# Shaping a nanobody to a helical face of a pterin synthase

One arginine stands out on this face of bacterial 6-carboxy-5,6,7,8-tetrahydropterin synthase, our target: the starting nanobody meets it with a hydrogen bond, a salt bridge and a leucine's nonpolar surface. Every structure and binding outcome here is computed, and none is measured.

Target: MGTYLVSAEASFSAAHTLAGVDRCDRMHGHDWRIRLTVEVPEDKVGATGMAVDFRTVEALAAEAVADFDHRLLNELEAFKGVSPTAERVALEVSRRVRDRLEAALPEARLYEVEVWETPTYRVVYRP

Starting nanobody: QVQLVESGGGLVQPGRSLRLSCAASGYTLRYNLIAWYRQAPGKQRELVASILSNGITYYADSVKGRFTISRDNGKNTVYLQMNSLKPEDTAVYYCNVPEEDYWGQGTQVTVSS

Here is the predicted structure of the unmutated complex.
């Protein structure tokens, strides 16, 4: 039995500071990108022939980061008391998607969240 | 203080329609996925329908084609239009914001001759 992995992306512009990391304790702005990937068993493909509507995955990604854009991530409630590293962004996005996924796309599972802090620096979180 | 208040339930005959409303206070529904669940006596709560912030909807197979979820952001309210009601639709219907785990108190729908 095989599965399909279906992905969509979202982006945002945000700043952060990273306590206890030399040269990173000053505010840095980045153009962040995330990729959300969900997994759908091959036997769940509907009459349309599609495993899932890509725009559903796109909306899940966009909703998960909607309050990050043009913000200092450190000021968001989700990152109070922690340094908002790419790892913590990936974890928080994963939590937000998981909370929605059962209601939005119950036949899919969250496979992974990828976060690019820069065009080349990537973190992948697999729940 | 966040509250979700469902209304519109009642006793109706098979084949009739009801429209449920979920009004929110202390929380803006516009930016989040909203779901309707239902729970019949002795059964587990089940997803009925959901609507994403971009308007894309999901429906359980048992209600697809008969139920329509919609949202009115101006009234901070989500609706469930339930047409062609059947006795198996009898349940308490709950409005839910999954990300925040907010639930309403529920509204009873009874479909009976």
């Amino acid at each position: 039995m095989g599965t399909y992995l279906v992905s969509a992306e979202a982006s945002f512009s945000a700043a952060h500071t990273l306590a206890g990391v030399d040269r990173c304790d000053r505010m840095h702005g980045h153009d962040w990108r995330i990729r959300l990937t969900v997994e759908v068993p091959e036997d769940k493909v509907g009459a349309t022939g599609m495993a899932v509507d890509f725009r559903t995955v796109e909306a899940l990604a966009a909703e998960a980061v909607a309050d990050f854009d043009h913000r200092l991530l450190n000021e968001l409630e989700a990152f109070k008391g922690v340094s908002p590293t790419a790892e913590r962004v990936a974890l928080e996005v994963s939590r937000r998607v998981r909370d929605r996924l059962e209601a939005a796309l119950p036949e899919a599972r969250l496979y992974e969240v990828e976060v690019w802090e820069t065009p080349t620096y990537r973190v992948v979180y697999r729940p | 203080q966040v509250q979700l208040v469902e209304s519109g339930g009642g006793l109706v005959q098979p084949g009739r329609s009801l429209r449920l409303s979920c009004a929110a206070s202390g929380y803006t529904l516009r930016y989040n996925l909203i779901a309707w669940y239902r729970q019949a006596p002795g059964k587990q709560r089940e997803l009925v329908a959901s609507i994403l912030s971009n308007g894309i909807t999901y429906y359980a197979d048992s209600v697809k084609g008969r139920f329509t979820i919609s949202r009115d952001n101006g009234k901070n309210t989500v609706y469930l239009q339930m047409n062609s009601l059947k006795p198996e639709d009898t349940a308490v219907y709950y409005c839910n914001v999954p990300e925040e785990d907010y639930w309403g108190q529920g509204t009873q729908v009874t479909v009976s001759s």

Numbering runs sequentially along each chain, without an antibody scheme. The site combines helical target residues, including that arginine (R100), A59, E63 and A103, with loop residues such as P106. Each step mutates the parent, the best nanobody so far, and is compared with it.

## 1. L52K/E99D

The binder's L52, in CDR2, rests on target T56 and A59, while its E99, in CDR3, forms salt bridges with target R96 and R100. What do a lysine and a shorter acid do?

They bring a large predicted loss, with no reliable pose. A charge on that largely nonpolar patch may be costly, though either mutation could be responsible.

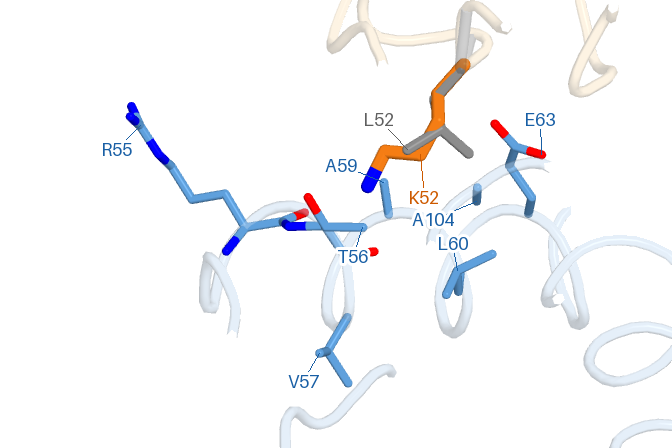
L52K overlaid on the parent's pose near target T56, A59 and L60, with the old side chain gray, the new one orange and target residues blue. In every panel, a dashed line is a polar contact in that particular model; the description keeps to bonds found in a majority of the models.

## 2. N32D/Y58H

In CDR1, N32 hydrogen-bonds to target R100; in CDR2, Y58 lies against target P106. How do an acid and a smaller ring fare?

The pair is computed to be unfavorable. D32 makes a salt bridge with R100 and H58 still meets P106, so the contacts do not explain the loss.

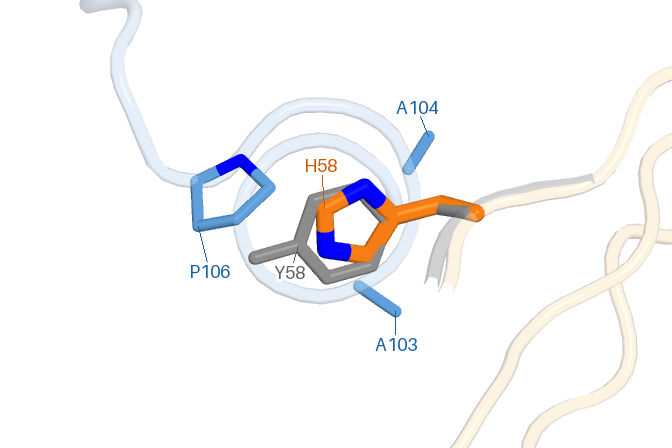
Y58H beside target A103, A104 and P106.

## 3. I56S/Y58R

CDR2's I56 leans on target R55, and Y58 on target P106. What if both become more polar?

Predicted binding is about unchanged, and the parent stays. S56 only grazes target R55 and T56, while R58 keeps P106 and adds a salt bridge to target E107. A loss and a gain may be cancelling.

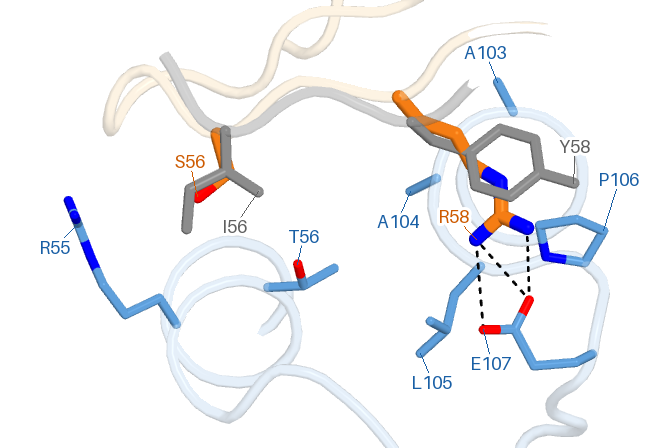
I56S/Y58R among target R55, T56, P106 and E107.

## 4. L33F/P98D

CDR1's L33 nestles among target R100, A103 and A104, its backbone bonded to target E63. CDR3's P98 just brushes target D99, R100 and A103. How are a ring and an acid received?

The variant is expected to be a much weaker binder, and its placement is uncertain. Phenylalanine may crowd the helix, or aspartate may repel target D99.

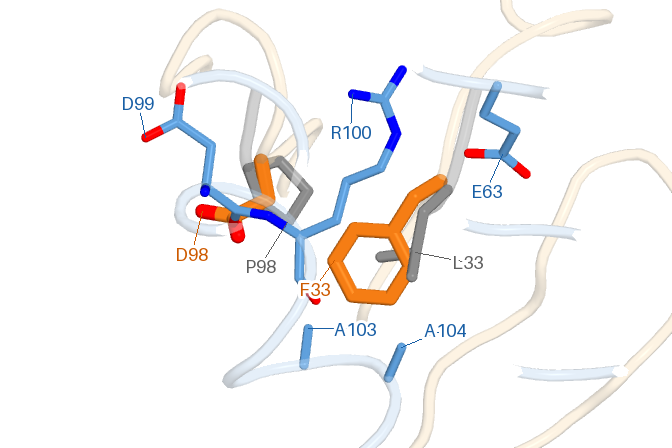
L33F/P98D overlaid on the parent's pose near target D99, R100, A103 and A104.

## 5. L52N/E99A

Again L52 covers target T56 and A59, and the binder's E99 pairs with target R96 and R100. What about neutral replacements?

The predicted loss is large, and no convincing complex emerges. Asparagine resembles leucine in size, so lost hydrophobicity is one possible cause, but the two mutations are not separated.

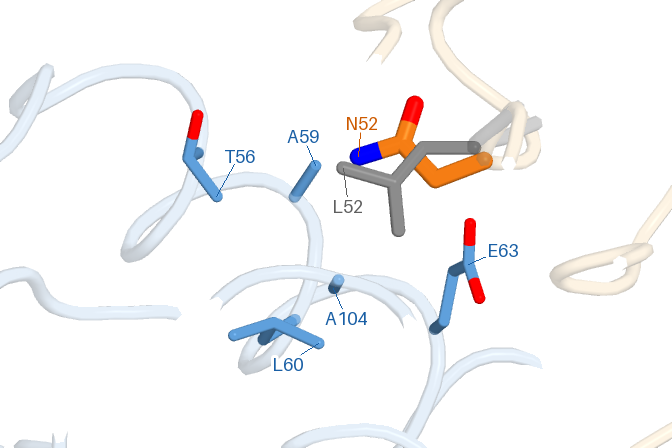
L52N overlaid on the parent's pose near target T56, A59 and L60.

## 6. N54D/E99Y

CDR2's N54 skims target R55, A59 and E63, while E99 bridges to target R96 and R100. What follows from adding an acid at one site and trading one for tyrosine at the other?

This is computed to be strongly unfavorable. Without a trustworthy pose the cause is unclear, though D54 might be repelled by target E63.

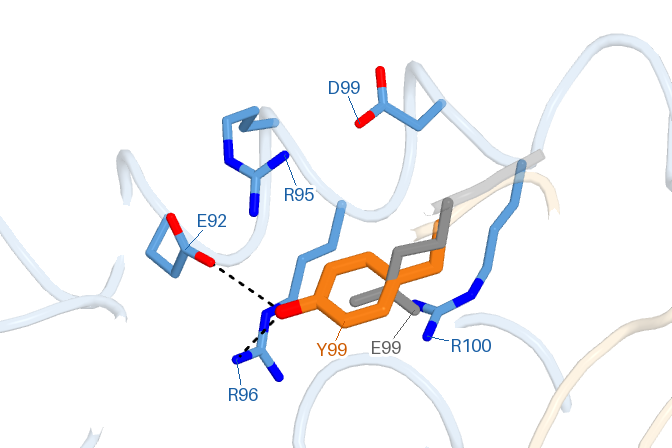
E99Y near target R95, R96, D99 and R100.

## 7. I56F

The binder's I56 touches target R55. What does an aromatic ring do here on its own?

It is predicted to bind more weakly. F56 keeps R55 and also reaches target D53, but more contact need not mean a better fit. The ring is perhaps too bulky for this charged edge.

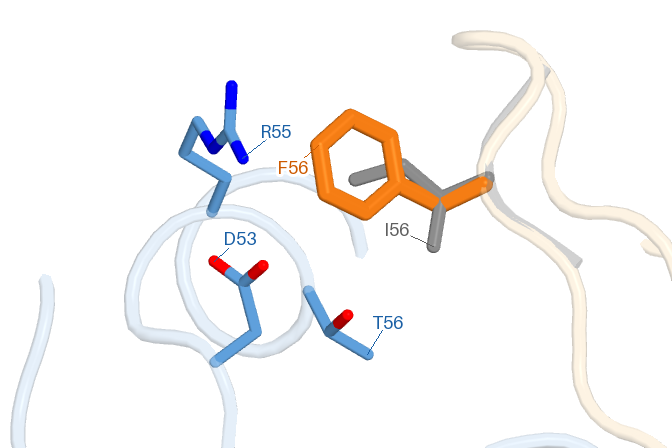
I56F beside target D53, R55 and T56.

## 8. Y58H/E99F

Y58 sits against target P106, and E99 pairs with target R96 and R100. How does the design respond to histidine and phenylalanine?

The result is a predicted loss. H58 retains P106, and F99 lies along both arginines without salt bridges. Histidine also featured in the loss at step 2, which casts suspicion on it without isolating it.

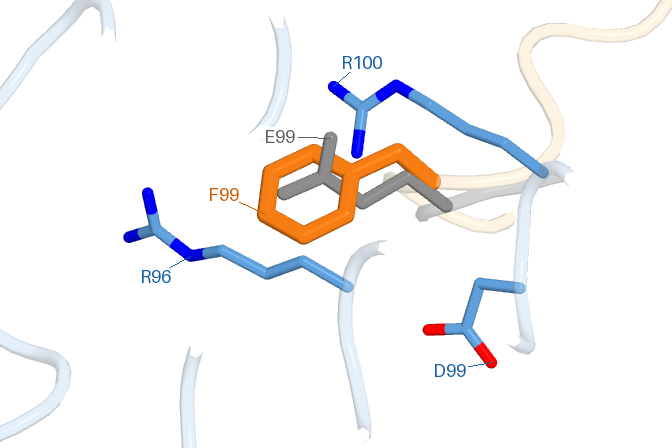
E99F beside target R96, D99 and R100.

## 9. N32D/L52F

N32 hydrogen-bonds to target R100, and L52 covers target T56 and A59. What happens with an acid and a larger hydrophobe?

A weaker binder is expected. D32 forms a salt bridge with R100, and F52 extends to target L60, E63 and A104. Although Y58 and E99 pick up contacts, L33, S50 and S53 lose their packing against target A104, A103 and E63, respectively. The ring may be wedging its neighbors away.

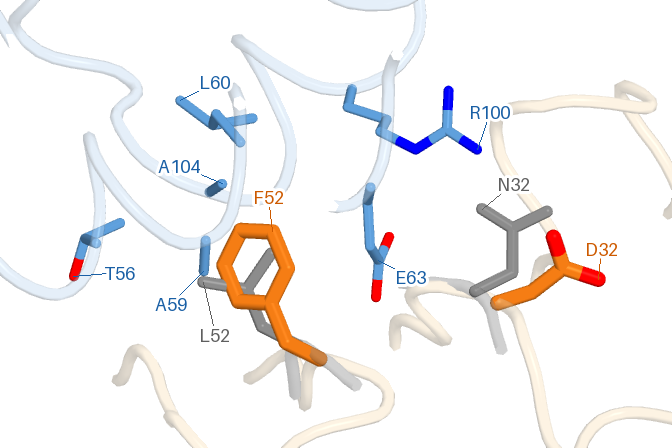
N32D/L52F among target A59, L60, E63, R100 and A104.

## 10. N54I/E99P

N54 lightly touches target R55, A59 and E63, and E99 makes its salt bridges to target R96 and R100. How do two nonpolar replacements compare?

They are computed to be unfavorable. I54 settles on target A59, P99 meets target R96, D99 and R100, and the binder's P98 draws closer too. Nonpolar groups may be covering charges without compensating them, though the cause is unresolved.

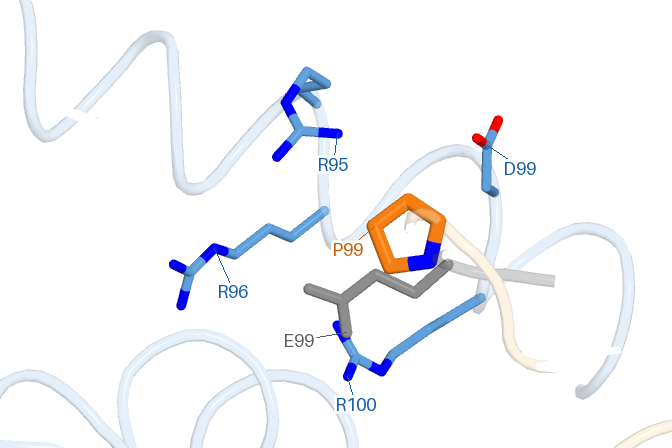
E99P near target R95, R96, D99 and R100.

## 11. S50R

CDR2's S50 sits against target A103 and hydrogen-bonds to its backbone. What does a long, positive side chain do there?

It produces a large predicted loss and no dependable pose. Serine approaches the target's main chain so closely that arginine probably has no room.

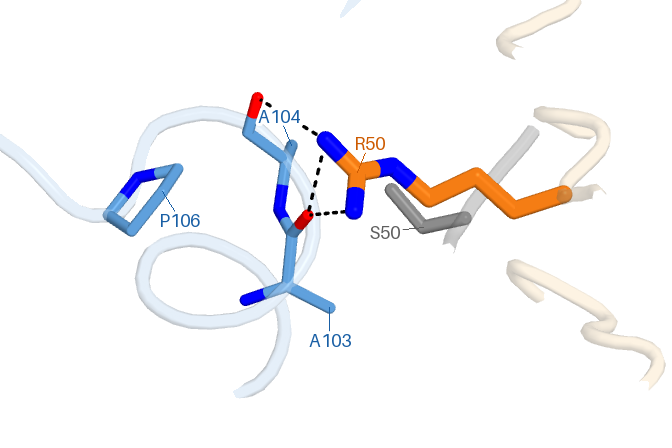
S50R near target A103, A104 and P106.

## 12. I56V

The binder's I56 rests on target R55. What difference does removing one carbon make?

The variant is predicted to bind more tightly and becomes the parent. V56 touches both target R55 and T56. Given phenylalanine's result, a compact, branched side chain seems to fit this edge best.

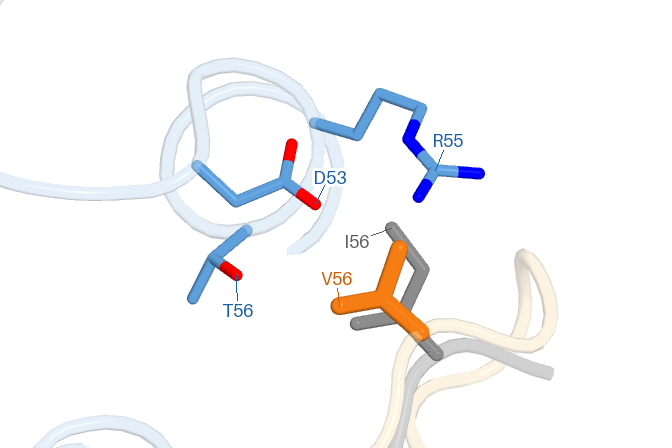
I56V beside target D53, R55 and T56.

## 13. Y31R/Y58R

CDR1's Y31 scarcely reaches target E63, and Y58 lies on target P106. What if both tyrosines become arginines?

This is a predicted gain, and both mutations are carried forward. R31 meets target A66, R58 keeps P106 while bridging to target E107, and E99 settles against target R96. Positive charge plausibly suits these acidic margins, but neither arginine can claim the credit alone.

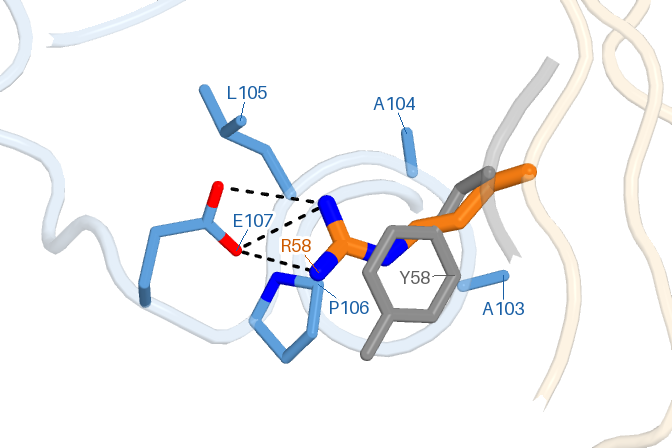
Y58R beside target A104, P106 and E107.

## 14. S50M/E99W

S50 holds the backbone of target A103. The binder's E99 now bridges to target R95, R96 and R100, with the like-charged target E92 nearby. How do two large hydrophobes fare?

Much weaker binding is predicted, with no settled pose. Methionine may crowd A103 as arginine seemed to, though tryptophan could contribute.

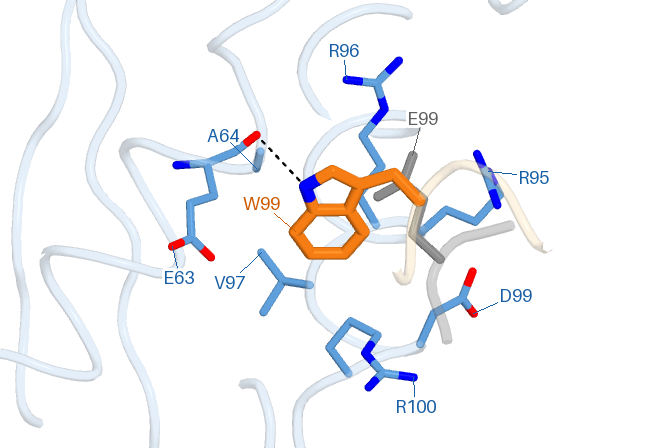
E99W near target R95, R96, D99 and R100.

## 15. R31Y/N54D

R31 contacts target A66. In this parent, N54 rests on target A59 and hydrogen-bonds to the backbone of target R55. What comes of restoring tyrosine and adding an acid?

The combination is computed to be unfavorable. Y31 only brushes target E63 and R100, and D54 loses the hydrogen bond. V56 gains target contacts as L52 and E99 shed some. Aspartate cannot donate a hydrogen bond as asparagine does, which may explain part of the loss.

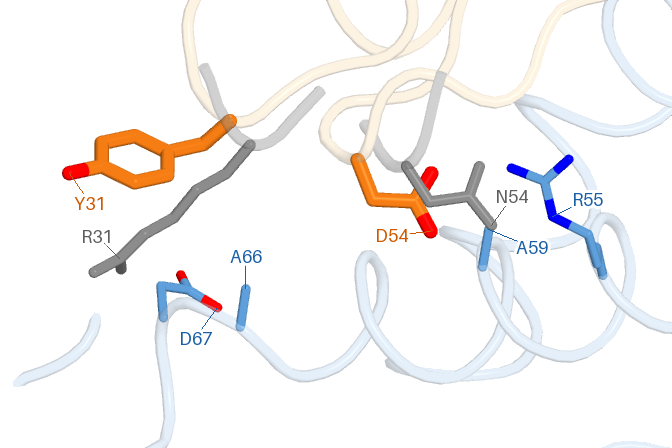
R31Y/N54D among target R55, A59, A66 and D67.

## 16. S50N/P98L

S50 touches target A103 and bonds to its backbone, while P98 grazes target D99. What do asparagine and leucine change?

They bring a large predicted loss. N50 keeps the hydrogen bond, but neither it nor L33 fits against A103 any longer, and E99 loses target R95. L98 makes only glancing contact. Even modest growth at binder position 50 may push the helix away, though losing proline could matter too.

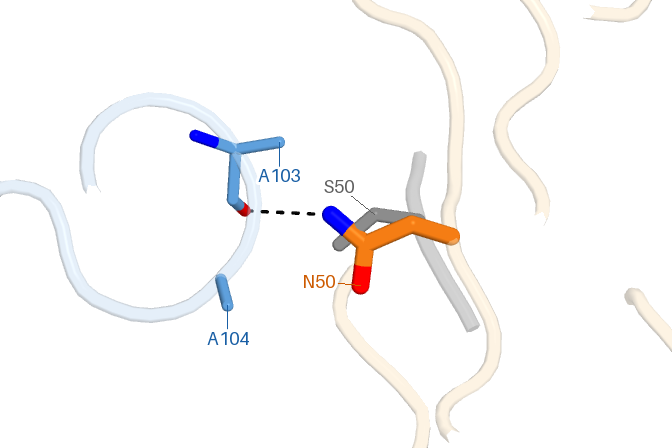
S50N beside target A103 and A104.

## 17. L33E

L33 lies among target R100, A103 and A104, with its backbone bonded to target E63. What does glutamate do so near an arginine?

A far weaker binder is expected, and no pose is reliable. Any attraction to R100 is probably outweighed by burying a charge against two alanines, close to acidic E63.

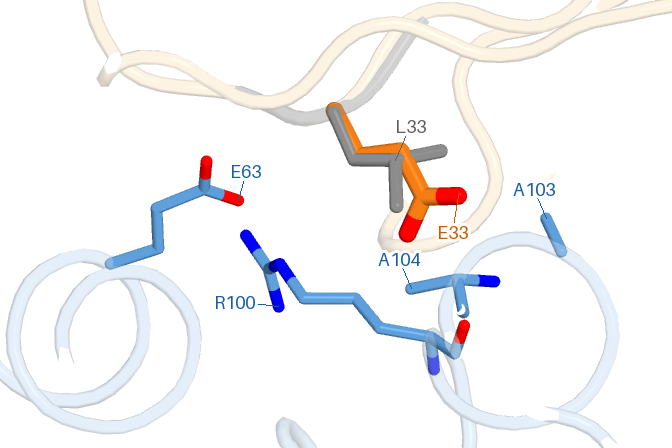
L33E overlaid on the parent's pose near target E63, R100, A103 and A104.

## 18. E99A/E100K

The binder's E99 bridges to target R95, R96 and R100 near target E92, while its CDR3 neighbor E100 has no lasting target contact. What happens when both acids go?

The change is computed to be favorable, and both mutations enter the parent. A99 just skims target D99 and R100, and K100 makes no steady contact, so the contacts do not explain the gain. Less negative charge may suit a target with many acidic residues. The salt bridges appear dispensable, which points toward L52N as the trouble in step 5.

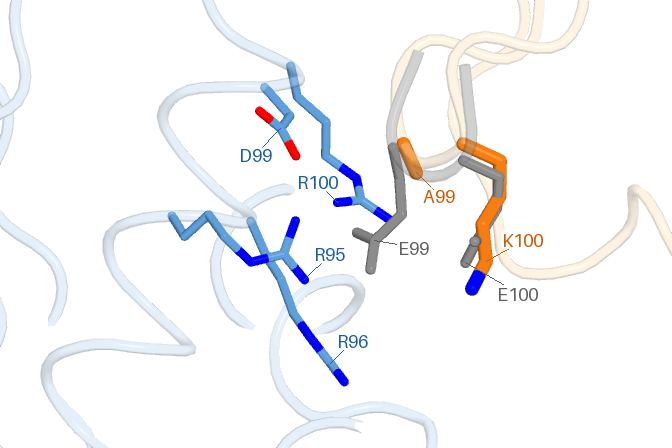
E99A/E100K near target R95, R96, D99 and R100.

## 19. N54A/R58N

N54 engages target A59 and the backbone of target R55, while R58 engages target P106 and E107. What follows from shortening both?

Predicted binding holds about level, and the parent is retained. A54 only grazes A59, while N58 bonds to the backbone of target A103 and touches target A104. L52 and V56 shift their contacts, and R31 leaves target A66. The new interactions may offset those lost.

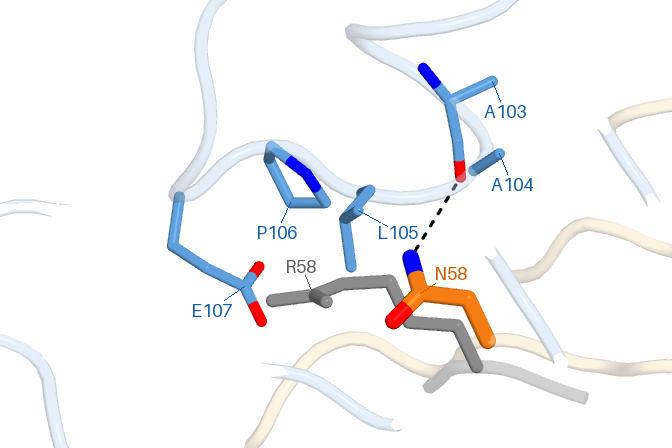
R58N among target A103, A104, P106 and E107.

## What this target wants

The best design, from step 18, carries Y31R/I56V/Y58R/E99A/E100K. It is predicted to bind much more tightly than the starting nanobody, with a confidently modelled interface.

Final nanobody: QVQLVESGGGLVQPGRSLRLSCAASGYTLRRNLIAWYRQAPGKQRELVASILSNGVTRYADSVKGRFTISRDNGKNTVYLQMNSLKPEDTAVYYCNVPAKDYWGQGTQVTVSS

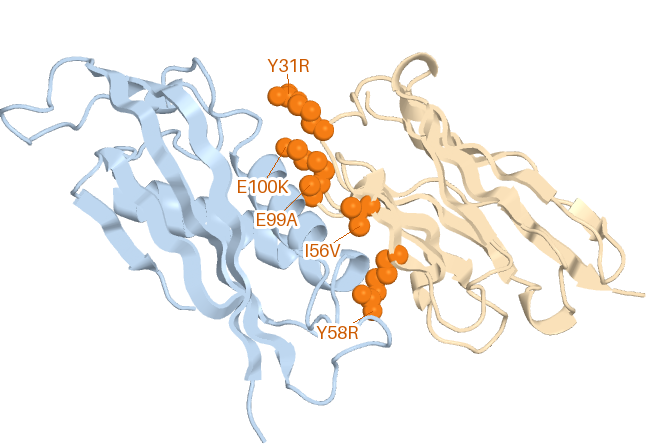
The final complex, with the target pale blue, the binder pale orange and side chains that differ from the start as orange spheres.

The predictions favor a snug, mostly nonpolar core. The binder's L33 and framework L47 cover target A103, a small S50 bonds to that alanine's backbone, and L52 covers target T56 and A59. Hydrogen bonds surround this core, from N32 to target R100, from S53 and the L33 backbone to target E63, and from N54 to the backbone of target R55.

At the margins, they favor compact valine at binder position 56 and, as pairs, R31 with R58 and A99 with K100. The arginines reach target A66 and E107, although positions 54 and 58 tolerate a joint change.

Single mutations argue against charge at binder position 33, a long side chain at 50 and a ring at 56. Paired mutations suggest caution with any growth at 50, polarity or bulk at 52, and acids at 32 or 54. Near the target's arginines, an extra salt bridge is no guarantee of better predicted binding.